# An antibody Fv against Actinomycetes signal peptidase I

A tryptophan on one of the target's strands marks this site, offering a broad aromatic face in an otherwise heavily charged neighbourhood. The target is signal peptidase I from Actinomycetes, possibly a single domain of it.

Target sequence: MTDWTSGNAAEDGQPTRGWLVGHFIDPSEGVRSSNDVEVKWGIHPAGDKRPEWTSDDQRTTLVLLVEGHFRVDVTDGSKTMERPGDYIMWGAGVDHSWEALADSVVMTVRWPSQT

Starting Fv: VH: EVQLVESGGGLVQPGGSLRLSCAASGFTVKDFYMNWVRQAPGKGLEWVGEIDFDSKSPTTHYAESVKGRFTISRDDSKNSLYLQMNSLKTEDTAVYYCARLDRYNDIDRLPRYLLDPWGQGTTVTVSS VL: DIVMTQTPLSLSVTPGQPASISCKSSQSLDLFGVNIFLNWVLQKPGQSPQRLIYEASNRDSGVPDRFSGSGSGTDFTLKISRVEAEDVGVYYCMQSRDLPTFGQGTKLEIK

Computed backbone of the complex, before any changes:
Amino acid sequence: MTDWTSGNAAEDGQPTRGWLVGHFIDPSEGVRSSNDVEVKWGIHPAGDKRPEWTSDDQRTTLVLLVEGHFRVDVTDGSKTMERPGDYIMWGAGVDHSWEALADSVVMTVRWPSQT
Amino acid sequence: EVQLVESGGGLVQPGGSLRLSCAASGFTVKDFYMNWVRQAPGKGLEWVGEIDFDSKSPTTHYAESVKGRFTISRDDSKNSLYLQMNSLKTEDTAVYYCARLDRYNDIDRLPRYLLDPWGQGTTVTVSS
Amino acid sequence: DIVMTQTPLSLSVTPGQPASISCKSSQSLDLFGVNIFLNWVLQKPGQSPQRLIYEASNRDSGVPDRFSGSGSGTDFTLKISRVEAEDVGVYYCMQSRDLPTFGQGTKLEIK
């Protein structure tokens, strides 16, 4: 019997406030509990934004638009994601910020997943 | 601990002005949407307005009943929120609460989109 | 503005009996299949408001499990399975999808 699960990211991530996969998922959830990667299903009403830029993030991060209109800013540039599949990706130490320009769903994948 | 304390309430005549203060501790006011909510005697809660956490040009929004008469501001150096009330009317008589709206999303911080904490309130009475 | 409508506005309950409060919003509070913007707030006599339920169904820390929230879209319900004397106060639904707005409140009393 292979170790697998299925469900809905919005529903299943809700107890951990959008996080579907990561070290912080209860080990009883099986393959969703991982030290290798963390995955967030980010649901944002229009106007959601970070108040300040990040610092000291050591993970590699991918942000991919599922639906909506979402801007991500990095130190030397920005990406306004406006159609499904638009993405931006950055490595360790890259400061970033973001704003939801419309109701949006973004998937964030970061690695590694550790405390 | 996270705490909000309102002050500056009192008795004022119709047409007068009053300034309420809300001092925050345990968190940084500019990182959150900050709100004023009021409760007239024997009535329910009524949202009054909010200030966005944009540090350079914060956006404010107001309930229609107070628009043009009330102004929300923030002093980041004092970690405090203010409500300037002008052209006061008897229907502005209420207990005024400040409250923090949790919409701040960060890598390690997940918002709950709720008002918490609430202050203890300060009473404004508009009467001749 | 999103209008929140509560029923009933007043509720008198014998201790140990259930209570139910309905909240309807003028616009859907759904966001891509989830209802994370509906909150319930309790104001006990002489106190400031305090959080009770967030995201329609999640109890805040320290809230007894006799309180439960449910609903989606425009229709939400708060239930108390067995009312106790400490539950008296005014219950408000509130939405945070847009600028915050409150229901009229439901006053819970013990008869």

All structures and outcomes here are computed predictions, and none has been tested in the laboratory. Numbering is sequential along each chain, with binder residues marked heavy or light. Each mutant is compared with the parent sequence, the best design up to that point.

## CDR-L1 and CDR-H3 against the strands

Light Leu31Asn with light Ile36Thr gives a far poorer predicted binder. In the parent sequence, light Leu31 of CDR-L1 nestles against target Ile43, His44, Pro45 and Asp103, while light Ile36 only grazes target Gln14. The mutant cannot be placed reliably. Losing the leucine's nonpolar packing is a plausible cause, though the two edits are not separated.

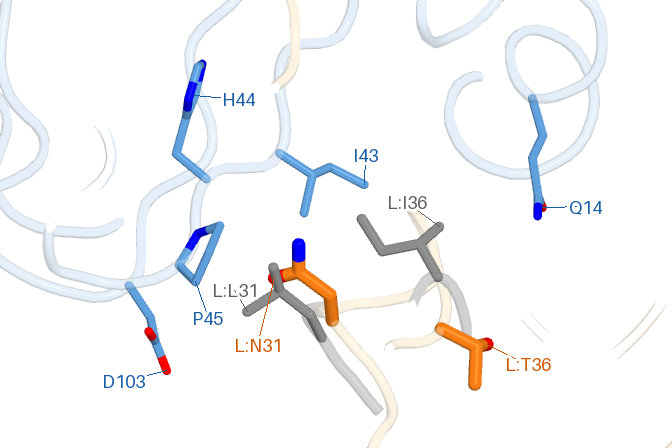
Light Leu31Asn and Ile36Thr are overlaid on the parent pose near target Gln14, Ile43, His44, Pro45 and Asp103, with old side chains gray, new ones orange and target residues blue. The close-ups each come from a single predicted structure, whose polar contacts are dashed; a bond that most other predictions lack is treated as absent in the text.

Light Leu31Phe alone makes the modelled interaction much weaker. The leucine's contacts give way to an uncertain pose. Phenylalanine is also hydrophobic, which suggests that this patch selects for size and shape as well.

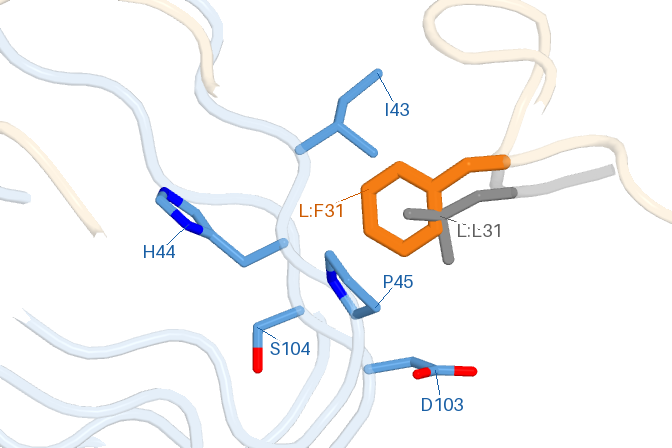
Light Leu31Phe is overlaid on the parent pose beside target Ile43, His44, Pro45, Asp103 and Ser104.

Pairing heavy Asn105Leu with light Phe32Ile produces a much poorer predicted binder. Heavy Asn105, in CDR-H3, hydrogen-bonds to target Lys40 and rests on target Trp98, the tryptophan that marks the site. Light Phe32 covers target Glu67, Asp103, Ser104 and Val105. Leucine cannot form that side-chain bond, and isoleucine offers less surface than the ring. The mutant has no dependable pose, and either edit could be responsible.

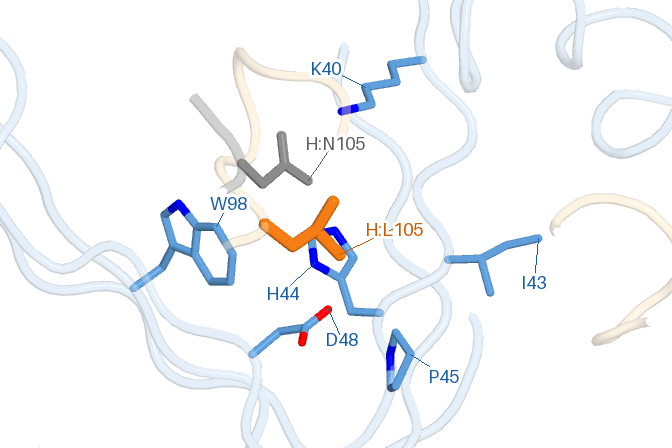
Heavy Asn105Leu is shown with nearby target residues, including Lys40, Asp48 and Trp98.

## The target loops around Pro51 and Gln14

With heavy Asp52Glu and light Ala56Thr, the modelled interaction gets stronger, and both edits are carried forward. Heavy Asp52, in CDR-H2, forms a salt bridge with target Lys49, whereas the longer glutamate lies against target Pro51. Light position 56, in CDR-L2, makes no consistent contact before or after. Elsewhere, light Ile36 and Glu55 gain contacts with target Gln14, heavy Asp54 meets target Glu52, and heavy Tyr104 leaves target Pro51. The extra reach may help the interface settle, but neither edit is tested alone.

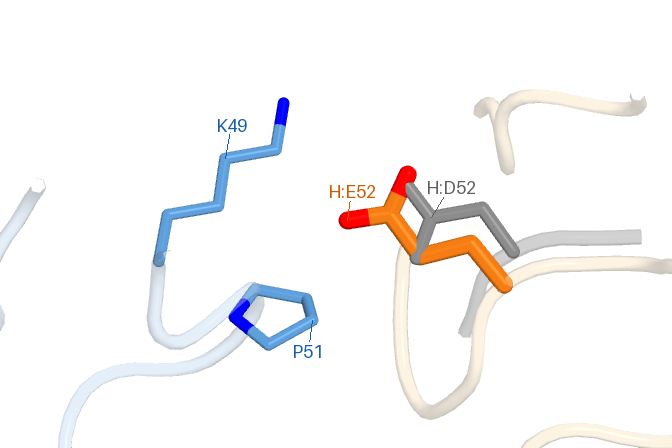
Heavy Asp52Glu is shown by target Lys49 and Pro51, with the earlier binder overlaid on the new pose.

The mutant carrying heavy Tyr113Asp and light Asn58Ile is a better predicted binder and becomes the parent sequence. Heavy Tyr113, in CDR-H3, only brushes target Pro15 and Thr16, and the aspartate finds no lasting partner. In CDR-L2, light Asn58 skims target Gln14 and Pro15, while the isoleucine sits against Gln14. Light Glu55 also gains packing there, and heavy Ser55 hydrogen-bonds to target Glu52. Isoleucine may suit the glutamine's aliphatic stem, although the gain belongs to the pair.

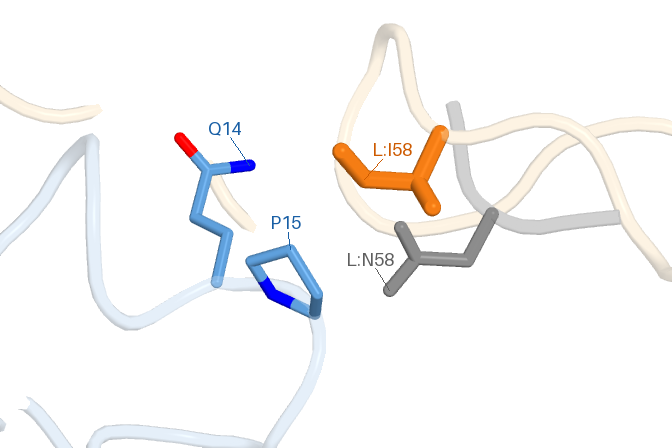
Light Asn58Ile is shown next to target Gln14 and Pro15.

## The proline contacts of CDR-L1 and CDR-H2

Light Leu31Lys weakens the modelled interaction sharply. No reliable pose replaces the leucine's fit against target Ile43, His44, Pro45 and Asp103. Lysine might in principle pair with that aspartate, but the patch appears to prefer a compact nonpolar group.

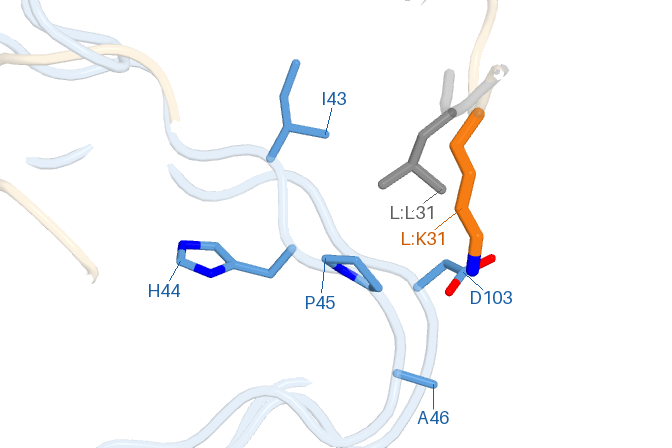
Light Leu31Lys is overlaid on the parent pose among target Ile43, His44, Pro45, Ala46 and Asp103.

Heavy Phe53Leu leaves predicted binding about the same and is not kept. Both side chains lean on target Pro51, while heavy Asp54 loses that proline and heavy Ser55 gains packing against target Glu52. An aliphatic group seems able to stand in for the ring here.

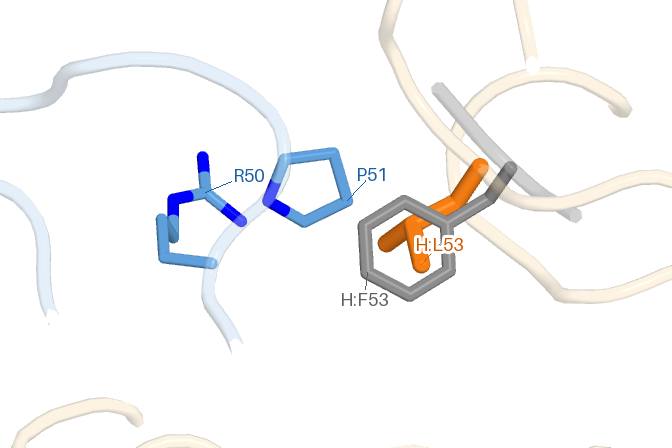
Heavy Phe53Leu is shown beside target Arg50 and Pro51.

## The tip of CDR-H3

Heavy Ile107Asp yields a poorer predicted binder. The isoleucine presses against target Phe70 and Trp98 and has a backbone hydrogen bond to target Thr108. The aspartate instead has just a backbone bond to target Arg110. Lost hydrophobic contact with the aromatic rings probably outweighs a new salt bridge between heavy Asp102 and target Arg17.

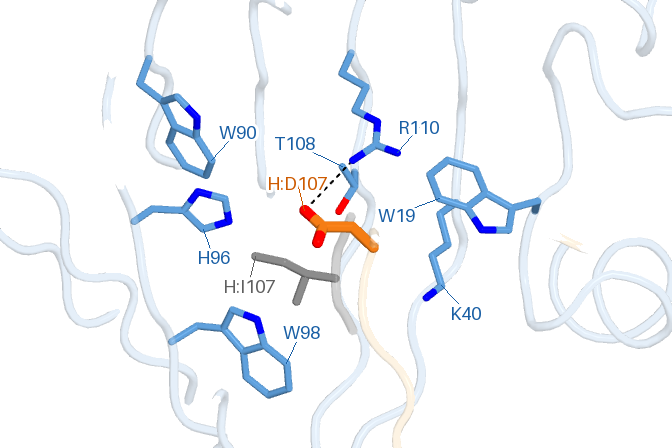
Heavy Ile107Asp is shown among target residues including Trp98, Thr108 and Arg110.

When heavy Asp108Gln is combined with light Tyr54His, the modelled interaction gets weaker. The glutamine keeps the backbone bond to target Arg110 and removes a like-charge approach to target Asp57, but loses the hydrogen bond to target His96. Light Tyr54, in the framework, has marginal contact with target Gln14 and Pro15, which histidine does not maintain. The lost bond may matter more than the relieved repulsion, but the framework edit could also contribute.

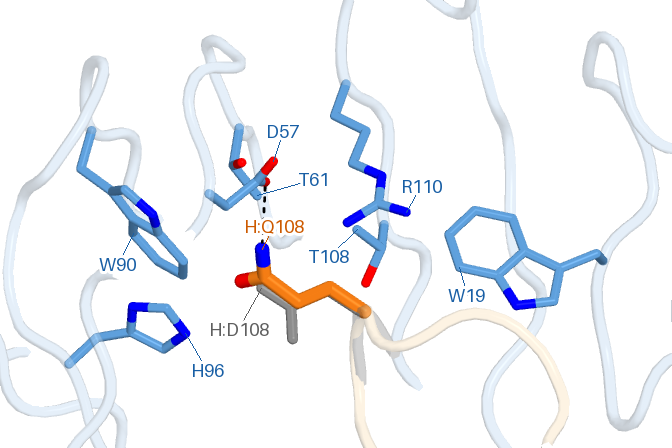
Heavy Asp108Gln is shown among target residues including Asp57, His96 and Arg110.

## The light-chain face

Light Leu31Tyr plus light Phe32His makes a far poorer predicted binder. The original pair spans target Ile43 to Pro45, Glu67 and Asp103 to Val105, and the mutant has no trustworthy placement. Both replacements add polarity, and tyrosine's bulk fits the apparent size limit at light position 31, but their separate effects are unknown.

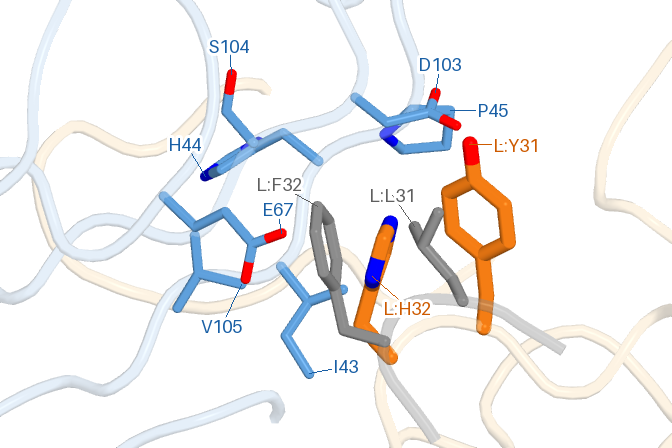
Light Leu31Tyr and Phe32His are overlaid on the parent pose against target Ile43 to Pro45, Glu67 and Asp103 to Val105.

Light Tyr54Leu and light Ile58His together weaken the modelled interaction. Light position 54 trades faint contact with target Gln14 and Pro15 for faint contact with target Arg17, and light position 58 moves its packing from Gln14 to Pro15. Heavy Ser55 also loses its hydrogen bond to target Glu52. The result is consistent with a benefit from covering target Gln14, without isolating it.

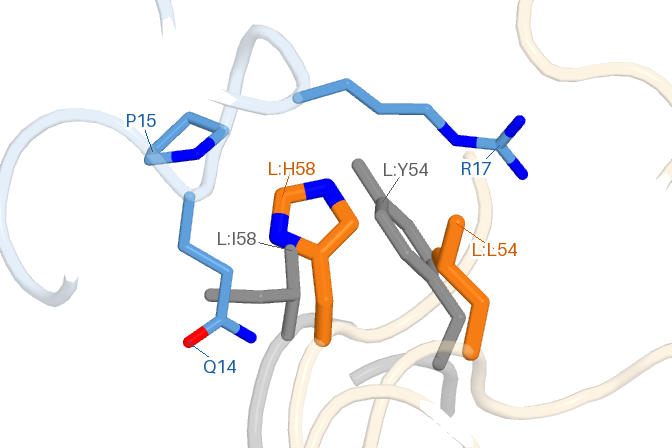
Light Tyr54Leu and Ile58His are shown with target Gln14, Pro15 and Arg17.

## CDR-H3 and the target's arginines

Heavy Arg109Gly gives a better predicted binder and is carried forward. The arginine has a backbone hydrogen bond to target Trp19 but sits near the like charge of target Arg50. Glycine makes a backbone bond to target Arg110 instead. Heavy Asp108 gives up its own bond there, along with its proximity to target Asp57. Heavy Asp102 gains a backbone bond to target Arg17, while heavy Asp106 loses packing against target Trp98. Reduced repulsion and a freer backbone are both plausible explanations.

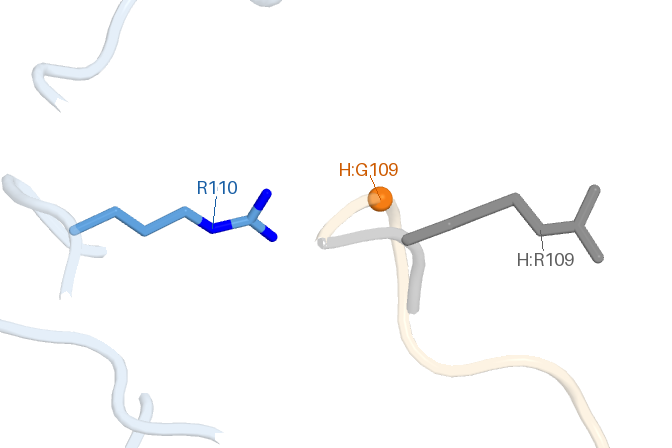
Heavy Arg109Gly is shown next to target Arg110.

## CDR-H2 and CDR-L1 on the flanks

With heavy Phe53Lys and light Leu31Phe, the modelled interaction becomes much weaker. The pose shifts: heavy position 53 leaves target Pro51 for Pro45 and a salt bridge with Asp48, while light position 31 abandons the patch around target Ile43 for Thr16 and Arg17. Because the light edit is already damaging alone in an earlier parent sequence, the lysine's share is unclear.

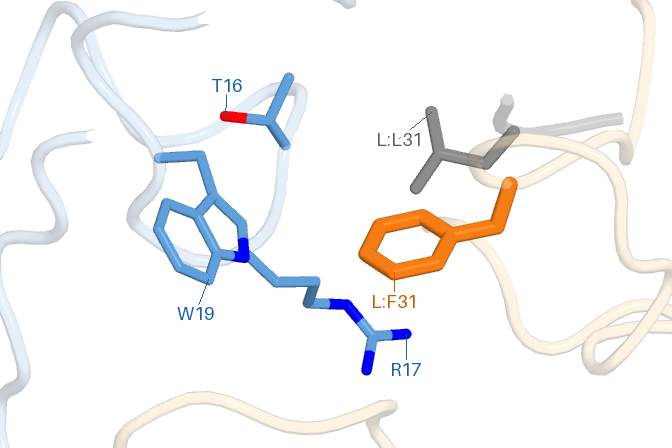
Light Leu31Phe is shown near target Thr16, Arg17 and Trp19, with the earlier binder overlaid on the new pose.

Heavy Phe53Arg by itself makes a far poorer predicted binder. Arginine still lies against target Pro51, so that contact does not explain the drop. Further away, heavy Asp102 and Leu114 lose target Arg17, light Glu55 forms a salt bridge with it, and heavy Gly109 switches its backbone bond from target Arg110 to Trp19. Positive charge near target Lys49 and Arg50 may be unfavorable, though this is an inference.

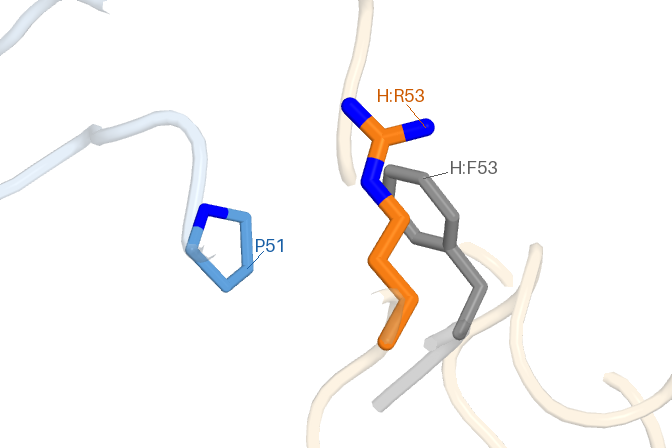
Heavy Phe53Arg is shown against target Pro51.

## The whole interface

The best design carries heavy Asp52Glu, Arg109Gly and Tyr113Asp with light Ala56Thr and Asn58Ile. It is a far better predicted binder than the starting Fv, and its interface is modelled with confidence.

Final Fv: VH: EVQLVESGGGLVQPGGSLRLSCAASGFTVKDFYMNWVRQAPGKGLEWVGEIEFDSKSPTTHYAESVKGRFTISRDDSKNSLYLQMNSLKTEDTAVYYCARLDRYNDIDGLPRDLLDPWGQGTTVTVSS VL: DIVMTQTPLSLSVTPGQPASISCKSSQSLDLFGVNIFLNWVLQKPGQSPQRLIYETSIRDSGVPDRFSGSGSGTDFTLKISRVEAEDVGVYYCMQSRDLPTFGQGTKLEIK

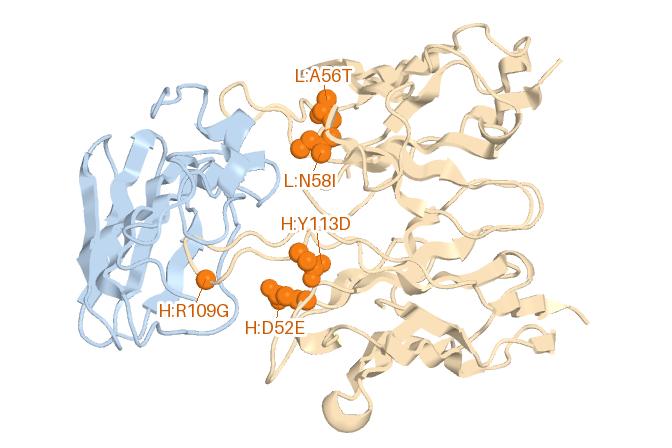
The final complex is shown with the target pale blue, the binder pale orange and side chains that differ from the start as orange spheres.

On the light chain, the predictions favor leucine at position 31, against target Ile43 to Pro45 and Asp103. Every mutant with an aromatic, polar or charged replacement there fares far worse. They also support light Phe32 beside it and light Ile58 on target Gln14, though that evidence comes from paired edits.

On the heavy chain, they favor hydrophobic Ile107 against target Phe70 and Trp98, glycine at position 109, and phenylalanine or leucine at position 53 on target Pro51. More tentatively, they support heavy Glu52, which reaches both target Lys49 and Pro51 in the final complex, and heavy Asp108 for its bond to target His96. They argue against putting charge on the nonpolar contacts at light position 31 and heavy positions 53 and 107, and against placing an arginine close to target Arg50.